The starting design is an 89-residue minibinder that sits against a PqqD family protein from Sphingomonadaceae, laying a helix across the target's sheet and pairing a strand with its edge.

Target sequence: MTAAISGSTVVARNPSILFNDFDDGLMMMDIDSGNYFDIDSVGGRIWALIDAPATLDVICESLVAEYDVDADVCRTETIGFIEELAEKGLVTLQES

Starting binder sequence: DYIILTEEEAKEGAKERFEALKVILLEYFKAKSINLNIEMEEKEKGVLARGDFELIYKNGETEILILYLFVELEKPRKPGITVRFPYER

The two are predicted to dock like this:
């Protein structure tokens, strides 16, 4: 399933996913499937930003403020990452 | 722009990942404790690591789960996720 993501799309964690951070990233496990996921430090930061549901716009604003990166590049990469999370069942998307 | 690791840094990264997974497994399976044994093999592009997680339950029963990780020596600096297939029994 491919959902169209816009700036107003709300991204929320799937509460059934267990996770734990380490120095350079985050490990996740989907209890139902037994799959586990290796998330890099930037991905871990995105995960932290959706501790509570957040829109793509808010996520990107936080990342641009935090990293030395072009806003358009940041948005494209963040959308790609969020799409991967959604495909793997790690987050849910609510369209506005 | 790339993140570049030495083999020693990749091995430490694998160990850190397995320690993070140990906490997750303790929580999910409600185990009393876990004995973790790690074996690593250097590869051209990274380190392949195998973690044998021996779960010990309060009733004395045990279970071994096998998890694999691969830590790349070079990767682009952007958000990424790598899926690993389910742990093995």
């Amino acid at each position: 399933m491919t959902a169209a993501i816009s700036g107003s799309t709300v991204v929320a964690r799937n509460p059934s996913i267990l996770f734990n951070d380490f120095d350079d990233g985050l490990m996740m496990m989907d209890i139902d499937s037994g799959n586990y996921f290796d998330i890099d430090s930037v991905g871990g930061r995105i995960w932290a930003l959706i501790d509570a549901p957040a829109t793509l716009d808010v996520i990107c604003e936080s990342l641009v403020a935090e990293y030395d990166v072009d806003a358009d590049v940041c948005r494209t990469e963040t959308i790609g990452f969020i799409e991967e999370l959604a495909e793997k069942g790690l987050v849910t998307l609510q369209e506005s | 722009d790339y993140i570049i690791l030495t083999e020693e840094e990749a091995k430490e990264g694998a160990k850190e990942r397995f320690e993070a997974l140990k906490v997750i497994l303790l929580e999910y399976f409600k185990a009393k404790s876990i004995n973790l044994n790690i074996e690593m093999e250097e590869k051209e592009k990274g380190v392949l690591a195998r973690g044998d997680f021996e779960l010990i339950y309060k009733n004395g029963e045990t279970e071994i789960l096998i998890l694999y990780l691969f830590v790349e020596l070079e990767k682009p600096r952007k958000p990424g996720i790598t899926v690993r297939f389910p742990y093995e029994r």

The binder's first helix, from E16 to Y28, covers a largely hydrophobic patch that includes target L18, F22, M27, M29 and Y36. Its sixth strand, G80 to R84, makes backbone hydrogen bonds with target D40, D38 and Y36, while binder P79 and I81 reach the target's helices. All structures and outcomes here come from computation, and no affinity has been measured.

Computed against the starting design, V83->E is positive for binding. On the pairing strand, valine touches target F37 and K88; glutamate keeps both contacts and adds a salt bridge to K88 and a hydrogen bond to target N35. Either its charge or its longer reach could account for the gain. The edit is carried forward.

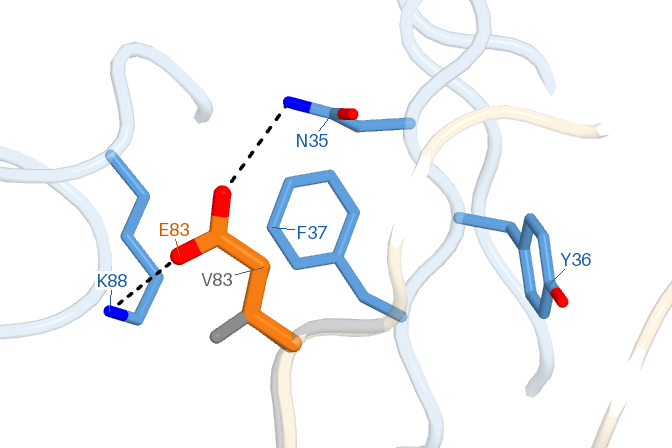
Binder V83->E with target N35, Y36, F37 and K88, showing the old side chain in gray, the new one in orange and target residues in blue. In every panel, a dashed line is a polar contact in that particular model; the discussion ignores those that don't recur across predictions.

With A20->L/Y68->L/G80->Y/I81->A, the binder likely ranks far below the best design so far, and no reliable complex is predicted. Larger side chains may crowd binder positions 20 and 80, which lie against target N20 and D40, while alanine would give up much of isoleucine's packing among target F37, I39 and F81. No single edit can be blamed.

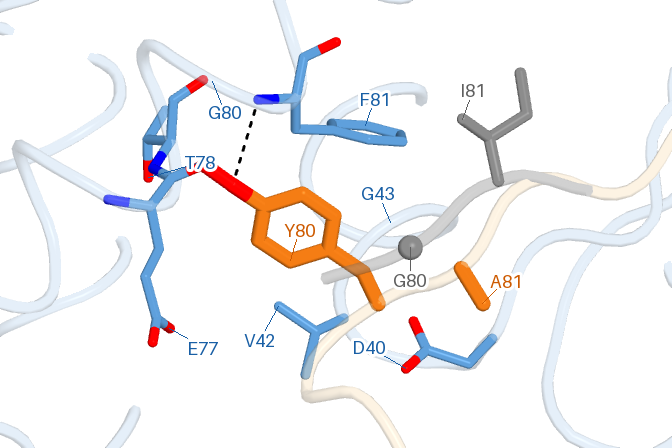
Binder I81->A and G80->Y with target residues including D40, V42, E77 and F81.

The binder is changed by T82->W, and a large predicted impairment follows. The strand keeps its backbone hydrogen bond to target D38, and the indole now rests against that residue, but binder P79 loses contact with target E77. So bulky a ring may disturb the seating of the strand and the loop before it.

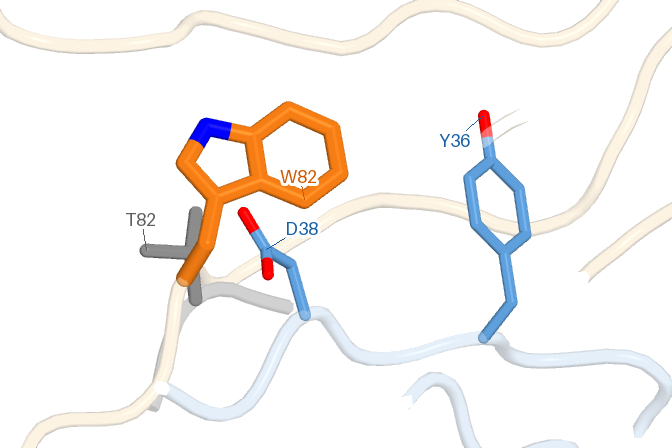
Binder T82->W with target Y36 and D38.

Against the target, the E83->L mutant is predicted to perform on a par with the best design so far. Leucine touches target N35 and F37 but gives up the hydrogen bond and the salt bridge to target K88. Charge therefore seems dispensable, and reaching N35, as glutamate and leucine do and valine does not, may matter more. The binder keeps E83.

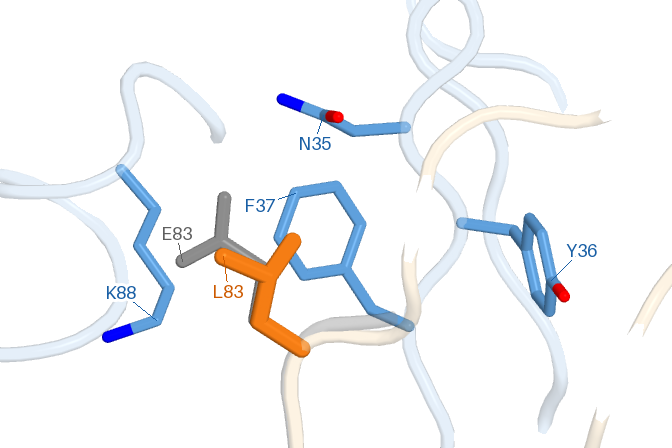
Binder E83->L with target N35, Y36, F37 and K88.

Compared with the best design so far, the I24->V mutant is predicted to bind far more weakly. From the binder's helix, isoleucine spans target L18, F19, N20, M27, M28 and M29. Valine is only one carbon smaller, yet the binder can no longer be placed with confidence, suggesting that this site anchors the helix and must be well filled.

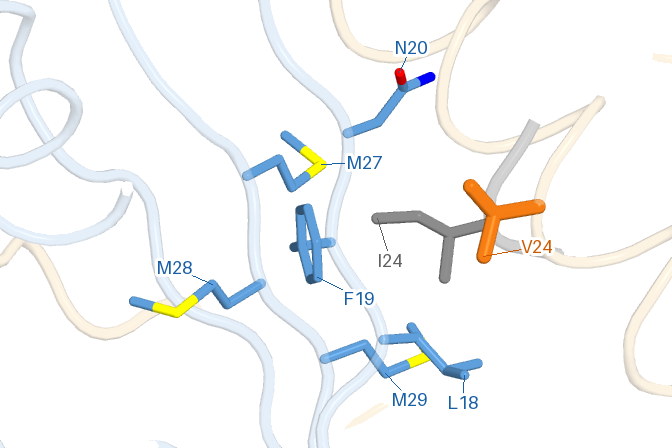
Binder I24->V with target L18, F19, N20, M27, M28 and M29.

The R84->Q mutant is expected to keep the affinity of the best design so far. Glutamine loses the salt bridge to target D38 but preserves the backbone pairing and packing with target Y36, which binder L69 now also touches. This salt bridge appears expendable, though the edit is not retained.

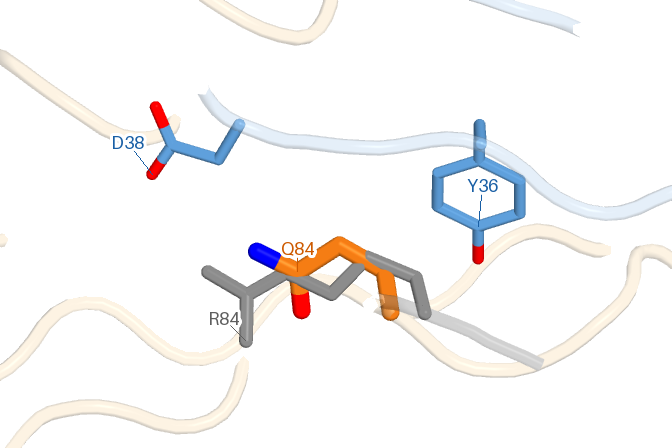
Binder R84->Q with target Y36 and D38.

Computed against the best design so far, P86->Q is flat for binding. The loop proline touches target N35, whereas glutamine brings hydrogen bonds with target S33 and N35 and a contact with G34. Losses elsewhere may offset these gains: binder I81 leaves target F81, and binder R84 loses its salt bridge. Proline stays.

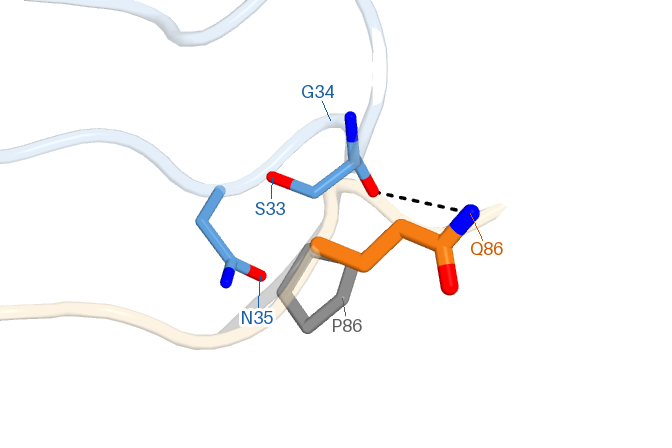
Binder P86->Q with target S33, G34 and N35.

With L25->T, the binder likely ranks far below the best design so far. This helix position trades packing against target M29 for a hydrogen bond to target Y36, which loses its bond to the backbone of binder Y68. A short polar side chain seems a poor substitute for leucine beside the nonpolar methionine.

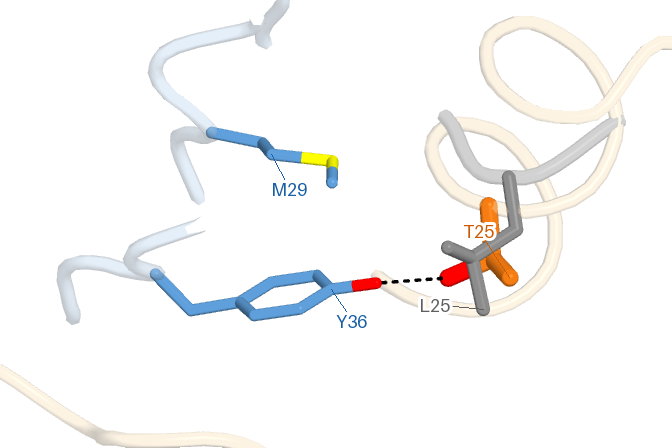
Binder L25->T with target M29 and Y36.

The edit L67->D, in the binder's fourth strand, sharply impairs modelled binding. Aspartate touches target Y36 as leucine does and adds a hydrogen bond, but binder Y68 loses its own bond to that tyrosine, and binder A20 and L25 part from target M27 and M29 respectively. Burying a charge here probably costs more than the new bond repays.

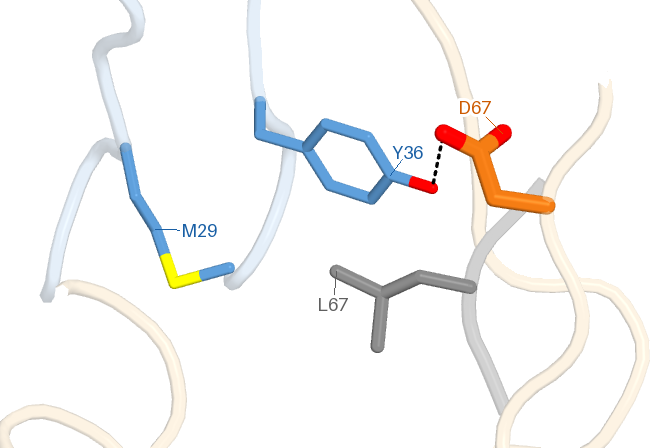
Binder L67->D with target M29 and Y36.

Against the target, the R17->I mutant is predicted to perform far worse than the best design so far. Arginine extends from the helix along target F22 and M27 to form a salt bridge with target D38. Isoleucine yields no dependable bound arrangement, plausibly because it supplies neither the reach nor the charge.

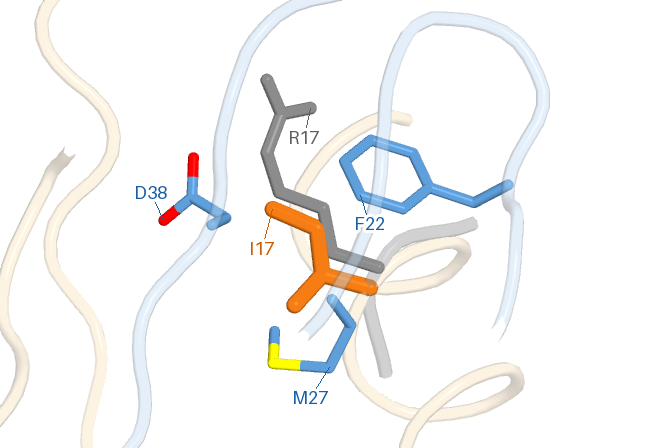
Binder R17->I with target F22, M27 and D38.

Set beside the best design so far, R17->H/L21->F/G80->K/F85->Y binds far more weakly in the prediction, which leaves its placement uncertain. The edits remove the same arginine, enlarge a leucine lying against target M27 and Y36, add a long side chain beside target D40 and alter a marginal loop contact. Losing arginine could suffice, but the effects cannot be separated.

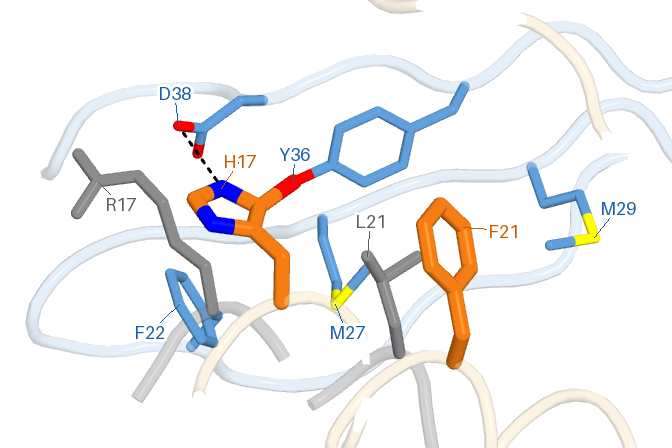
Binder R17->H and L21->F with target F22, M27, M29, Y36 and D38.

The E16->R mutant is expected to lose affinity for the target. The helix glutamate touches target F22 and D23 and lies near the like charges of D23 and D24. Arginine forms a salt bridge with target D24 but no longer touches D23. Better charge matching would ordinarily help, so the contacts do not readily explain the loss.

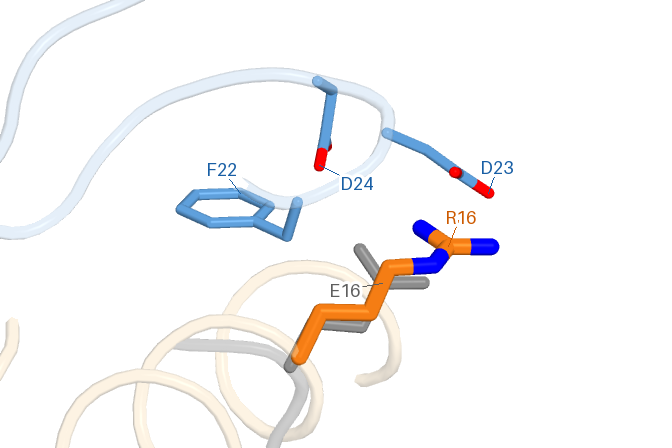
Binder E16->R with target F22, D23 and D24.

Computed against the best design so far, Y2->N/R17->I/E83->V/R84->Q is strongly negative for binding, and no credible complex emerges. Binder Y2 has no lasting target contact, R84->Q is neutral alone, and E83->V reverses an earlier gain. R17->I, severely damaging by itself, is the likeliest cause, and together the edits remove both salt bridges to target D38.

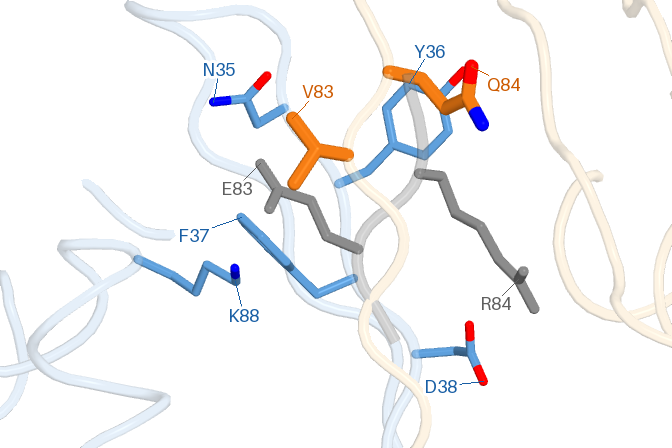
Binder E83->V and R84->Q with target N35, Y36, F37, D38 and K88.

With F85->V, the binder likely ranks below the best design so far. Phenylalanine, in the loop after the pairing strand, only grazes target N35 and Y36, and valine grazes Y36 alone. Such faint contacts explain little, although valine's branching near the backbone might restrict the loop's shape.

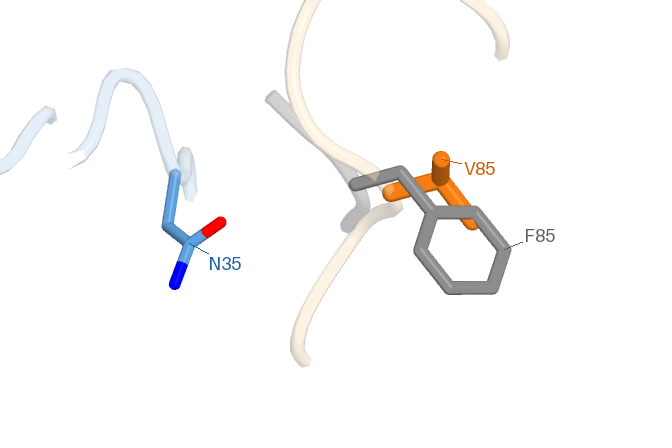
Binder F85->V with target N35.

The binder is changed by R84->Y, and predicted binding is enhanced. Tyrosine gives up the salt bridge to target D38 while keeping the backbone pairing and packing with target Y36. Binder L69 gains contact with that tyrosine, and binder P86 with target G34. Because the neutral glutamine edit also recruits L69, the advantage may lie in packing one aromatic ring against another. The edit is carried forward alongside E83.

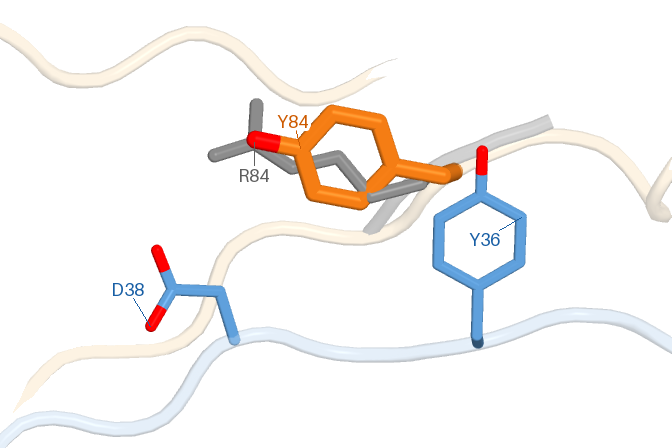
Binder R84->Y with target Y36 and D38.

Against the target, the A31->P/G80->S/E83->Q/F85->G mutant is predicted to perform better than the best design so far. Binder loop position 31 makes no persistent target contact, and serine preserves the hydrogen bonds to target D40. Glutamine still touches target F37 but drops the links to N35 and K88. Binder Y87 gains a backbone hydrogen bond with target G34, perhaps because glycine frees the loop, while binder Y28 loses a hydrogen bond to target I31. All four edits are kept, and none can be credited alone.

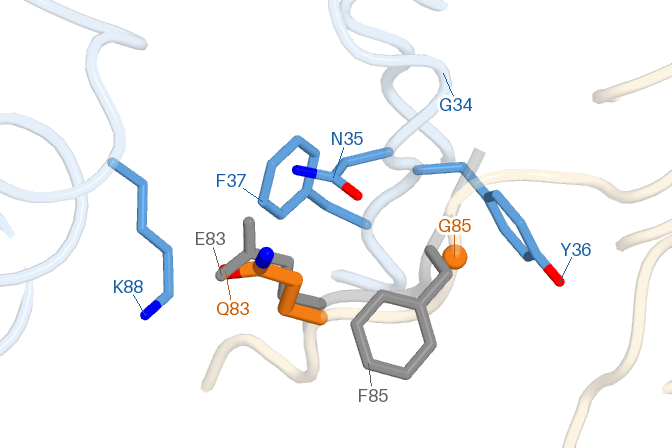
Binder E83->Q and F85->G with target G34, N35, Y36, F37 and K88.

The best design overall carries A31->P/G80->S/V83->Q/R84->Y/F85->G. It has a confidently modelled interface and is predicted to bind far better than the start.

Final binder sequence: DYIILTEEEAKEGAKERFEALKVILLEYFKPKSINLNIEMEEKEKGVLARGDFELIYKNGETEILILYLFVELEKPRKPSITQYGPYER

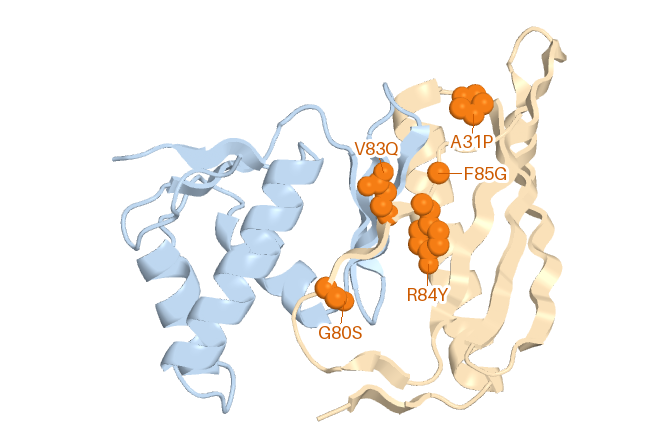
The whole final complex, with the target in pale blue, the binder in pale orange and side chains that differ from the start as orange spheres.

The predictions favor a binder that covers the target's hydrophobic sheet closely and pairs along its edge. On the binder, this means isoleucine at 24, leucine-like side chains at 25 and 67 against target M29 and Y36, and arginine at 17 reaching target D38. Binder P79 and I81 supply nonpolar packing against the target's helices, though neither is tested alone.

Along the binder's pairing strand, the favored designs have a small residue at 80, threonine at 82, a side chain longer than valine at 83 and tyrosine at 84, with glycine at 85 supported only in combination. The predictions argue against shortening binder residue 24, placing short polar or charged groups at 25 or 67, and introducing tryptophan at 82, valine at 85 or arginine at 16. On this surface, an added hydrogen bond or salt bridge is not expected to help reliably when it comes at the expense of existing packing.